# Binding a histidine phosphatase with a minibinder

The target is a histidine phosphatase family protein from Actinomycetes, possibly a single domain of it. Its site comprises an exposed strand, the helices on either side and nearby loops.

Target sequence: MQDLYVVTHPHAEHTAQDVVGGWHNSVLTPAGRRDAGLIAEALKRRRTGTSRAVRITSSDLERCTETSTIIARTLDAPATADTRLREISFGEAEGRPNSWLAQRQVPAPDNNRLDHRGPVAGAETRRDIAARVHECMRELMDDLDHDHIVVTHGFAHTFV

The starting binder, 66 residues long: MSSSSSVYIIHFRLEYLKKNGKIINFYLDRIDILIDGKWKSFDYLYLKDVDDDDELFEVIFEFVFN

Predicted complex (target, then binder):
């Protein structure tokens, strides 16, 4: 029986600055780094009594690699980054104020939410992010000899 | 989002019958949410038989990202 842990990164600077995240390379805030420590300790408690070695795979954006580094140190486990685990891209909006994007956003039609790109150049659709994340997860789950910790972004929370 | 400290750990357990990587049983074990430095945990059991990896990852993606 294999264990899979999916973890979202904690508070990051782009949120504190009220700017669009996506692929904008934001670091953890001091509160975010403290919470990464709490995440790591919670995972360590969940790992008590497990026998399979664990591997950590994260988004390559710094808010996720900082989180995975703290987890890796606490668990004494290897960590690698994979660009396929990045947050959904907002293209040219990335790093701009959230108000800039709000002025330009066009709501997705109810019958085509997966393929809606919006008016912002370079943005991903939901289908785009789903495809790359599924491919990454499929490769990870092909490794039956390890348990997996995946550190990624909560794009569902950013769209609610 | 109003909560900048909302973080979650979603724990899945996967049981394979060893044959071409097919997953026989899949279940969600626990969701842990960190709110203001405190964990709120929900013990959860969701059992699904899946025929291939693509179905499994669609379920995981829907739960985590949607």
């Amino acid at each position: 029986m294999q264990d899979l842990y999916v973890v979202t990164h904690p508070h990051a600077e782009h949120t504190a600055q009220d700017v669009v995240g996506g692929w904008h390379n934001s670091v953890l805030t001091p509160a975010g780094r403290r919470d990464a420590g709490l995440i790591a300790e919670a995972l360590k408690r969940r790992r008590t009594g497990t026998s399979r070695a664990v591997r950590i795979t994260s988004s390559d954006l710094e808010r996720c690699t900082e989180t995975s580094t703290i987890i890796a140190r606490t668990l004494d486990a290897p960590a690698t980054a994979d660009t396929r685990l990045r947050e959904i891209s907002f293209g040219e909006a990335e790093g701009r104020p959230n108000s800039w994007l709000a002025q330009r956003q066009v709501p997705a039609p109810d019958n085509n939410r997966l393929d809606h790109r919006g008016p912002v150049a370079g943005a991903e659709t939901r289908r785009d992010i789903a495809a790359r994340v599924h491919e990454c997860m499929r490769e990870l789950m092909d490794d039956l000899d390890h348990d997996h910790i995946v550190v990624t972004h909560g794009f569902a929370h950013t769209f609610v | 989002m109003s909560s900048s400290s909302s973080v979650y750990i979603i724990h899945f357990r996967l049981e394979y019958l060893k044959k071409n990587g097919k997953i026989i049983n899949f279940y969600l074990d626990r969701i842990d949410i960190l709110i203001d430095g405190k964990w709120k945990s929900f013990d959860y059991l969701y059992l699904k038989d899946v025929d291939d990896d693509d179905e499994l990852f669609e379920v995981i993606f829907e739960f985590v990202f949607n």

The binder's first strand pairs with target Q2 to T8. Its other strands reach the target helix spanning D35 to R46, and its helix lies along target A130 to M141. All structures and binding effects here are computed, and only experiments could confirm them. Each variant is compared with the baseline, the best design so far. Residues are the binder's unless marked as the target's.

## The paired strand and neighbouring sheet

What does V7S+Y16R do? It gives a better predicted binder and becomes the baseline. V7 rests against target P10 and I39; serine keeps the P10 contact and hydrogen-bonds to target T8. R16 touches target L144 as tyrosine does, adding hydrogen bonds to target Q2 and the backbone of target M141. Polar anchors at the strand's ends plausibly help, though neither is tested alone.

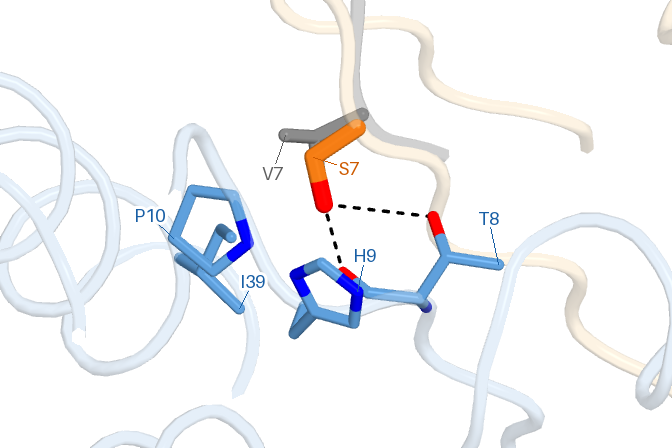
V7S near target T8, P10 and I39, with the old side chain gray, the new one orange and target residues blue. Throughout, dashed lines are the polar contacts of just the one model drawn; the description keeps to bonds found in a majority of the models.

How does I10P+R16L+F26Y fare? The predicted loss is large, and no reliable bound arrangement emerges. Proline lacks an amide hydrogen and distorts strands, so it probably disrupts the pairing of position 10 with target V6. Leucine also cannot make R16's hydrogen bonds, while F26 has no consistent target contact to lose.

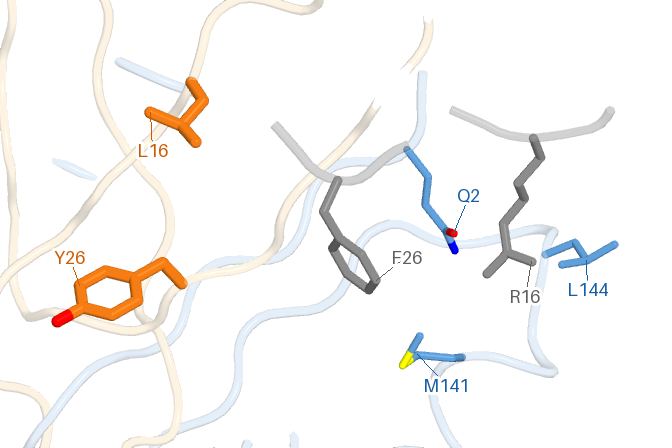
R16L and F26Y overlaid on the baseline pose, with target Q2, M141 and L144.

What follows from Y8L+L34Q? This variant is inferior by the score. Position 8 trades its backbone pairing with target T8 for contact with target H157, and S7 loses its bonds to T8. Where L34 covers target D35, L38 and I39, glutamine reaches only L38. A polar amide may suit this largely hydrophobic patch poorly.

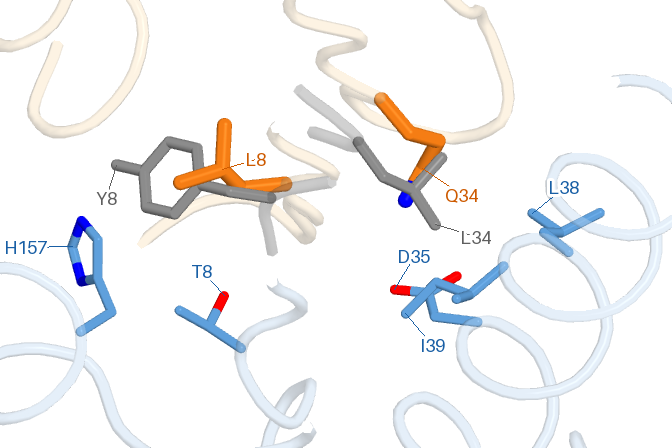
Y8L and L34Q with target T8, D35, L38, I39 and H157.

Where does Y27F+D29R+R30N lead? It is a poorer predicted binder. Position 27 leaves target M1, and position 30 leaves target R46. D29's salt bridge to that arginine disappears, R29 settles against target M1 instead, and the binder shifts. Reversing a complementary charge is a likely cause, though the mutations are not separated.

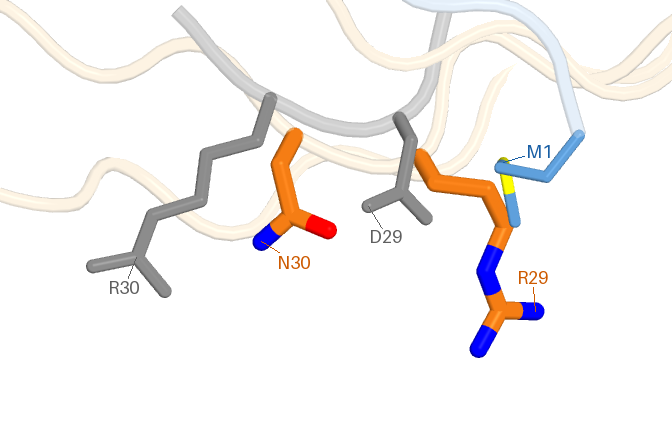
D29R and R30N near target M1, with the old binder overlaid on the new pose.

## Contacts along the helix and sheet

What is the effect of I23W+D36E+F65L? The combination is predicted to be damaging. Positions 23 and 36 make no lasting target contact before or after. At the helix's end, F65 lies against target H157 and T158, whereas leucine meets target F155. R16's hydrogen bonds also vanish, so the cost may extend beyond the lost aromatic ring.

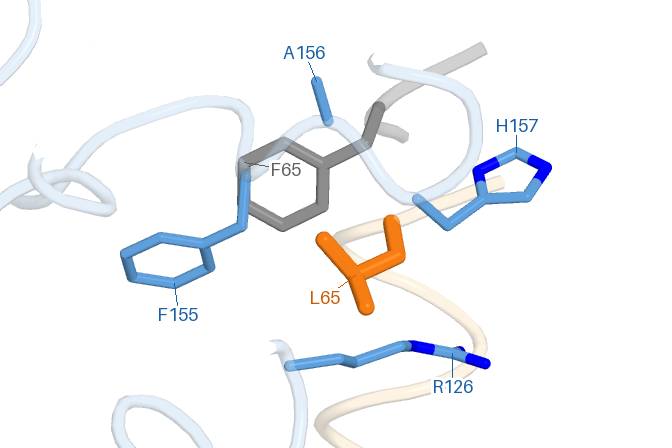
F65L near target F155 and H157, with the old binder overlaid on the new pose.

How does Y8L+L14I compare? It is predicted to be tolerated, and the baseline stays. L8 now preserves the pairing with target T8. I14 keeps its backbone bond to target Q2 while its side chain turns from Q2 to target L4. Tyrosine thus seems dispensable at position 8, which casts suspicion on L34Q in the earlier pair.

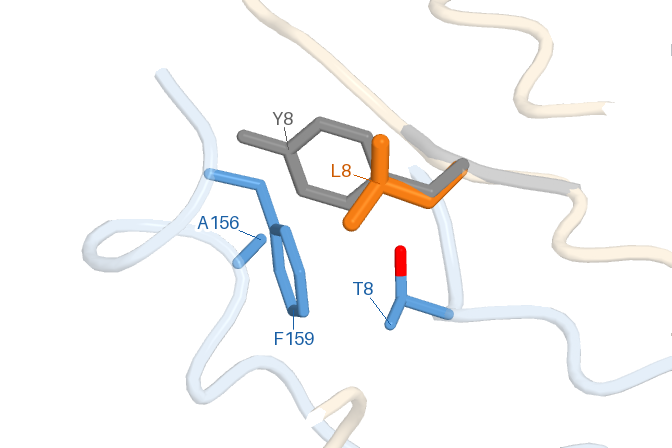
Y8L beside target T8, A156 and F159.

What happens with R13A+D32L? The variant is far inferior by the score, with no dependable placement on the target. In the baseline, R13 forms a salt bridge with target D3, and D32 with target R46. Uncharged replacements can make neither, suggesting that these charge pairs help position the sheet, though their separate worth is unknown.

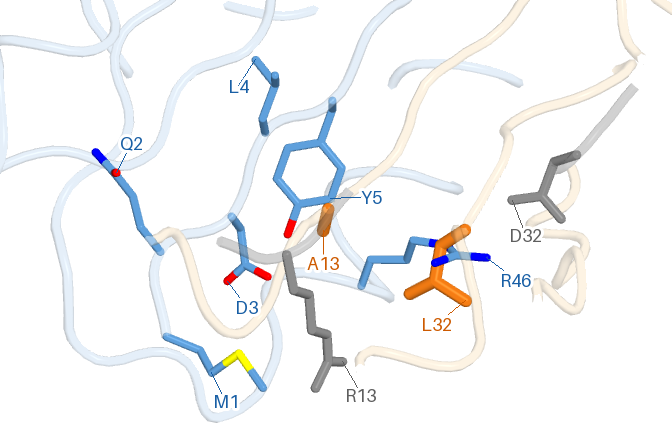
R13A and D32L overlaid on the baseline pose, with target D3, Y5 and R46.

And D53I on its own? This is a predicted gain and becomes the baseline. The aspartate has no steady target partner, while isoleucine packs against target M141. Further along the helix, F61 gains target I129 and A130. Covering the methionine with a nonpolar side chain probably seats the helix better, and it removes an acid that starts out near target D142.

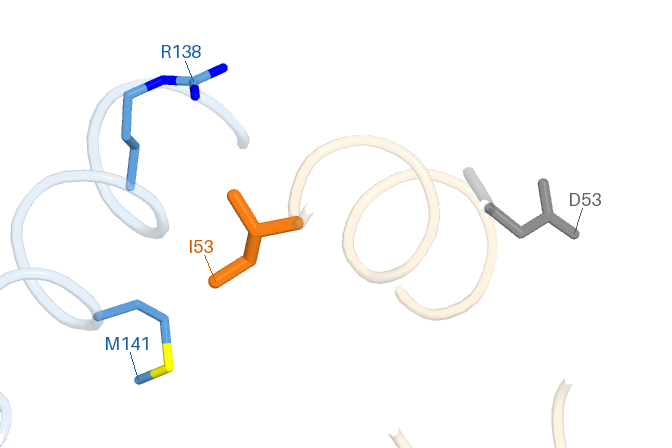
D53I near target R138 and M141, with the old binder overlaid on the new pose.

What does H11E bring? It brings a predicted loss. Histidine hydrogen-bonds to both target D3 and target R46. Glutamate forms a salt bridge with R46 but puts negative charge beside D3, and the bridges from R13 to target D3 and from D29 to target R46 disappear. The new charge apparently upsets more pairing than it supplies.

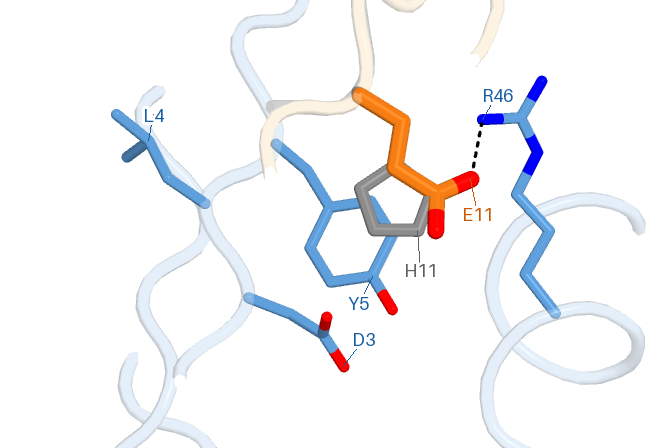
H11E among target D3, Y5 and R46.

How does S5G+N25R+F57L perform? It is superior by the score, and all three mutations carry forward. Position 5 now only grazes target H11, and position 25 stays off the interface. L57 retains phenylalanine's contacts with target H134, M137, R138 and M141, while L56 gains target M141 and I60 gains target M137. The smaller residue may let the helix settle closer, but its contribution is not isolated.

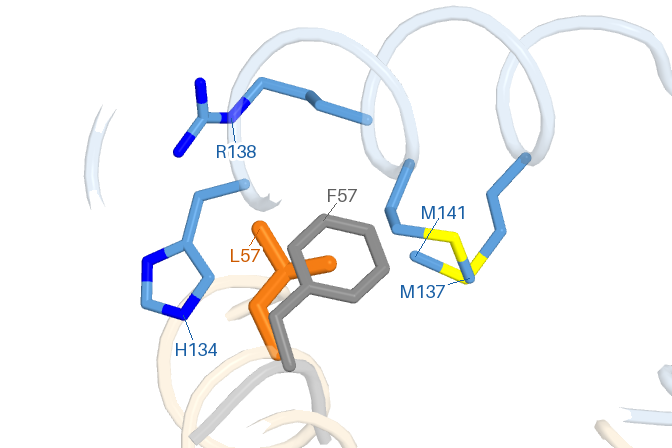
F57L against target H134, M137, R138 and M141.

What comes of S3P+F61S+F63L? The result is a poorer predicted binder. Position 3 has only a glancing contact with target H11 to lose. F61 covers target I129, A130 and V133, and serine exchanges this for a hydrogen bond to target H134. Position 63 also releases target F159. A small polar group probably cannot make up for the lost hydrophobic packing.

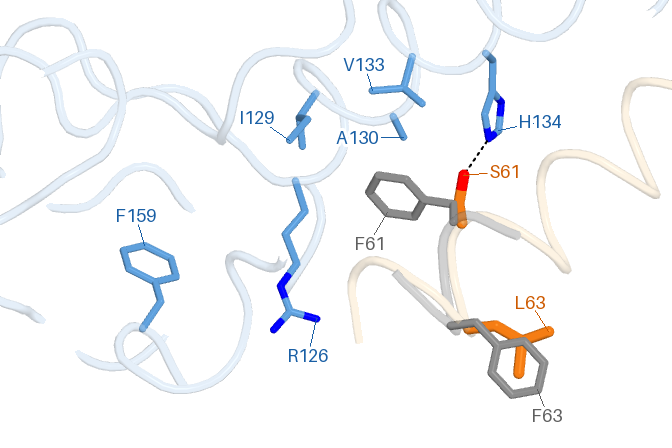
F61S and F63L with target I129, A130, V133, H134 and F159.

What about L14G+F65Y? This pair is predicted to be damaging. Glycine keeps the backbone bond to target Q2 but has no side chain for target M141, which I53 and L57 also leave. Y65 retains the ring's packing on target I129, V133, T152 and H153, and gains a hydrogen bond to target T152 while losing the backbone bond to target R126. Uncovering M141 may explain the loss, as may glycine's flexibility.

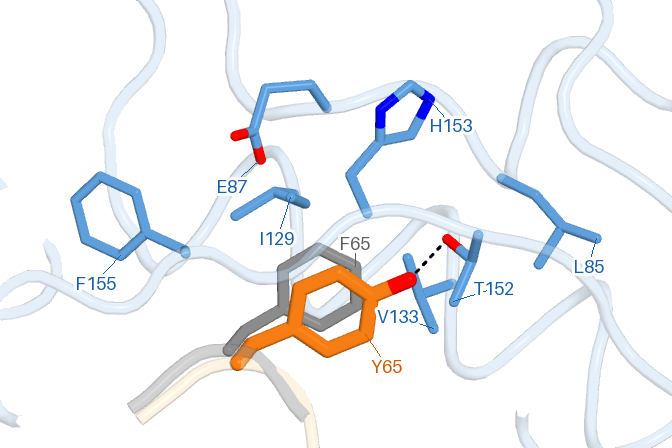
F65Y among target I129, V133, T152 and H153.

How does L14I+R30Q+F63L turn out? Predicted binding is about level, so the baseline stands. Isoleucine keeps position 14 on target M141. Glutamine replaces R30's like-charge approach to target R46 with a hydrogen bond, while L63 gives up target F159. Gains and losses may cancel, but the tolerance of F63L here points toward F61S in the earlier variant.

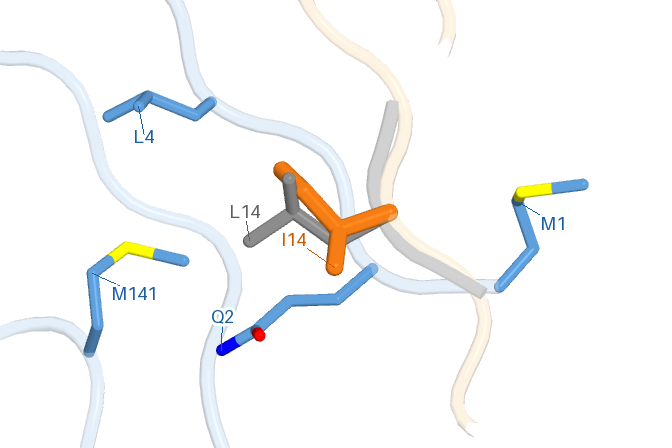
L14I beside target Q2, L4 and M141.

## Side chains facing the target's strand and helices

What does I10F change? It is predicted to be advantageous and joins the baseline. Isoleucine pairs with target V6 through the backbone alone; phenylalanine keeps that pairing and also packs against the valine. The larger ring probably fills spare hydrophobic space while leaving the strand intact, which proline is unlikely to do.

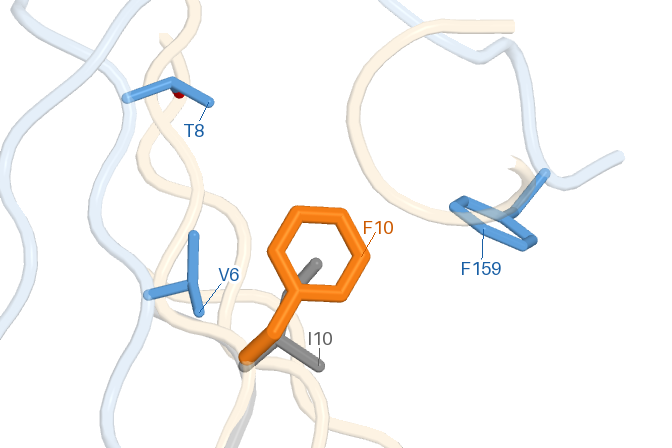
I10F with target V6, T8 and F159.

What is the result of L57R? It is a much poorer predicted binder. Arginine still touches target H134, M137, R138 and M141, but F61 loses target I129 and E62 loses its salt bridge to target R126. These changes hardly explain so large a drop. Since phenylalanine and leucine both fit here, the likely problem is a positive charge among methionines and next to target R138.

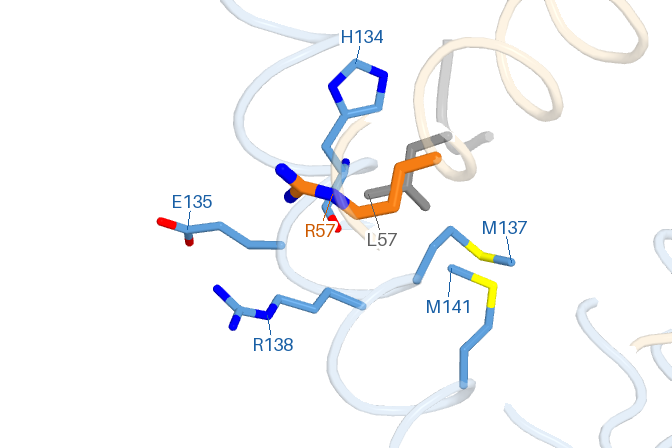
L57R against target H134, M137, R138 and M141.

How does S2A compare? The prediction is essentially unchanged, and the mutation is not kept. Neither serine nor alanine has a lasting target contact in this N-terminal tail, so the hydroxyl seems to matter little.

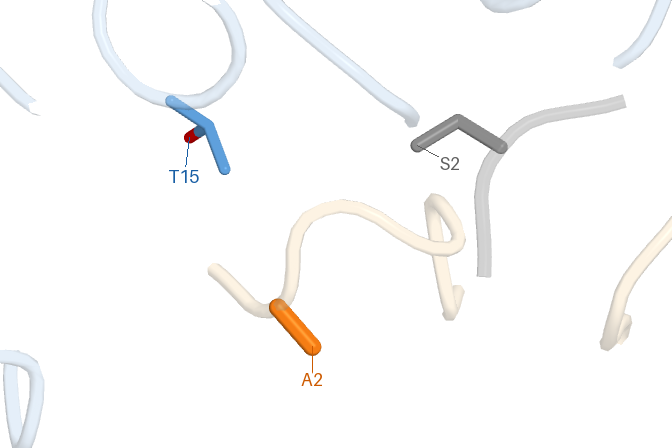
S2A and target T15, with the old binder overlaid on the new pose.

What does H11W do? It is neutral by the score and leaves the baseline in place. Tryptophan gives up histidine's hydrogen bonds to target D3 and R46, keeps packing on target Y5 and R46, and reaches target L43. Added packing may offset the lost bonds, without the repulsion that glutamate brings.

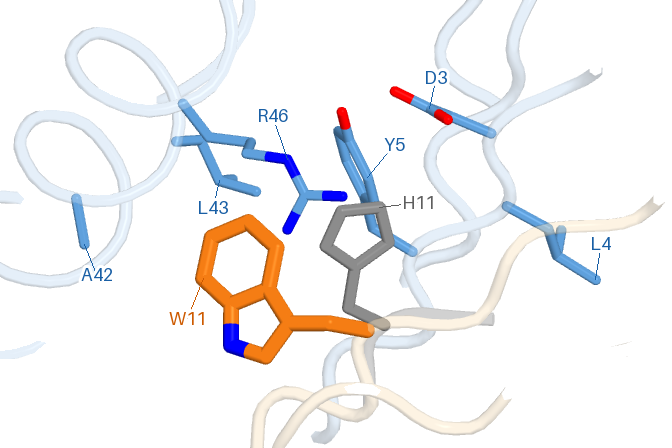
H11W among target D3, Y5, L43 and R46.

## What this target wants

The best design carries S5G+V7S+I10F+Y16R+N25R+D53I+F57L. It is a far better predicted binder than the start, with a confidently modelled interface.

Its sequence: MSSSGSSYIFHFRLERLKKNGKIIRFYLDRIDILIDGKWKSFDYLYLKDVDDIDELLEVIFEFVFN

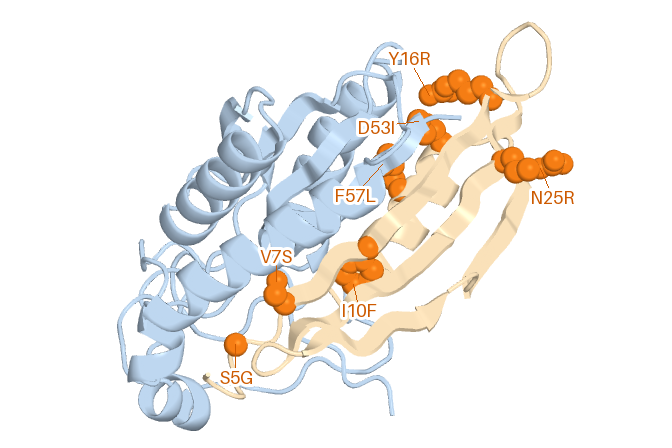
The final complex, with the target pale blue, the binder pale orange and side chains that differ from the start as orange spheres.

The predictions favor an unbroken strand whose positions 8, 10, 12 and 14 pair with target T8, V6, L4 and Q2. Phenylalanine suits position 10, leucine or isoleucine suits 14, and an uncharged ring suits 11. S7 and R16, favored as a pair, provide hydrogen bonds at the ends.

Nonpolar side chains are favored at 53 and 57 near target M141, with phenylalanines at 61 and 65 near target I129 and V133. L34 and W39 cover target L38 and I39. Charges should complement the target, with R13 near target D3, and D29 and D32 near target R46.

The clearest things to avoid, by these predictions, are arginine at 57 and glutamate at 11. Variants with several mutations also argue against proline or glycine in the paired strand, polar residues at 34 or 61, and removing the sheet's salt bridges.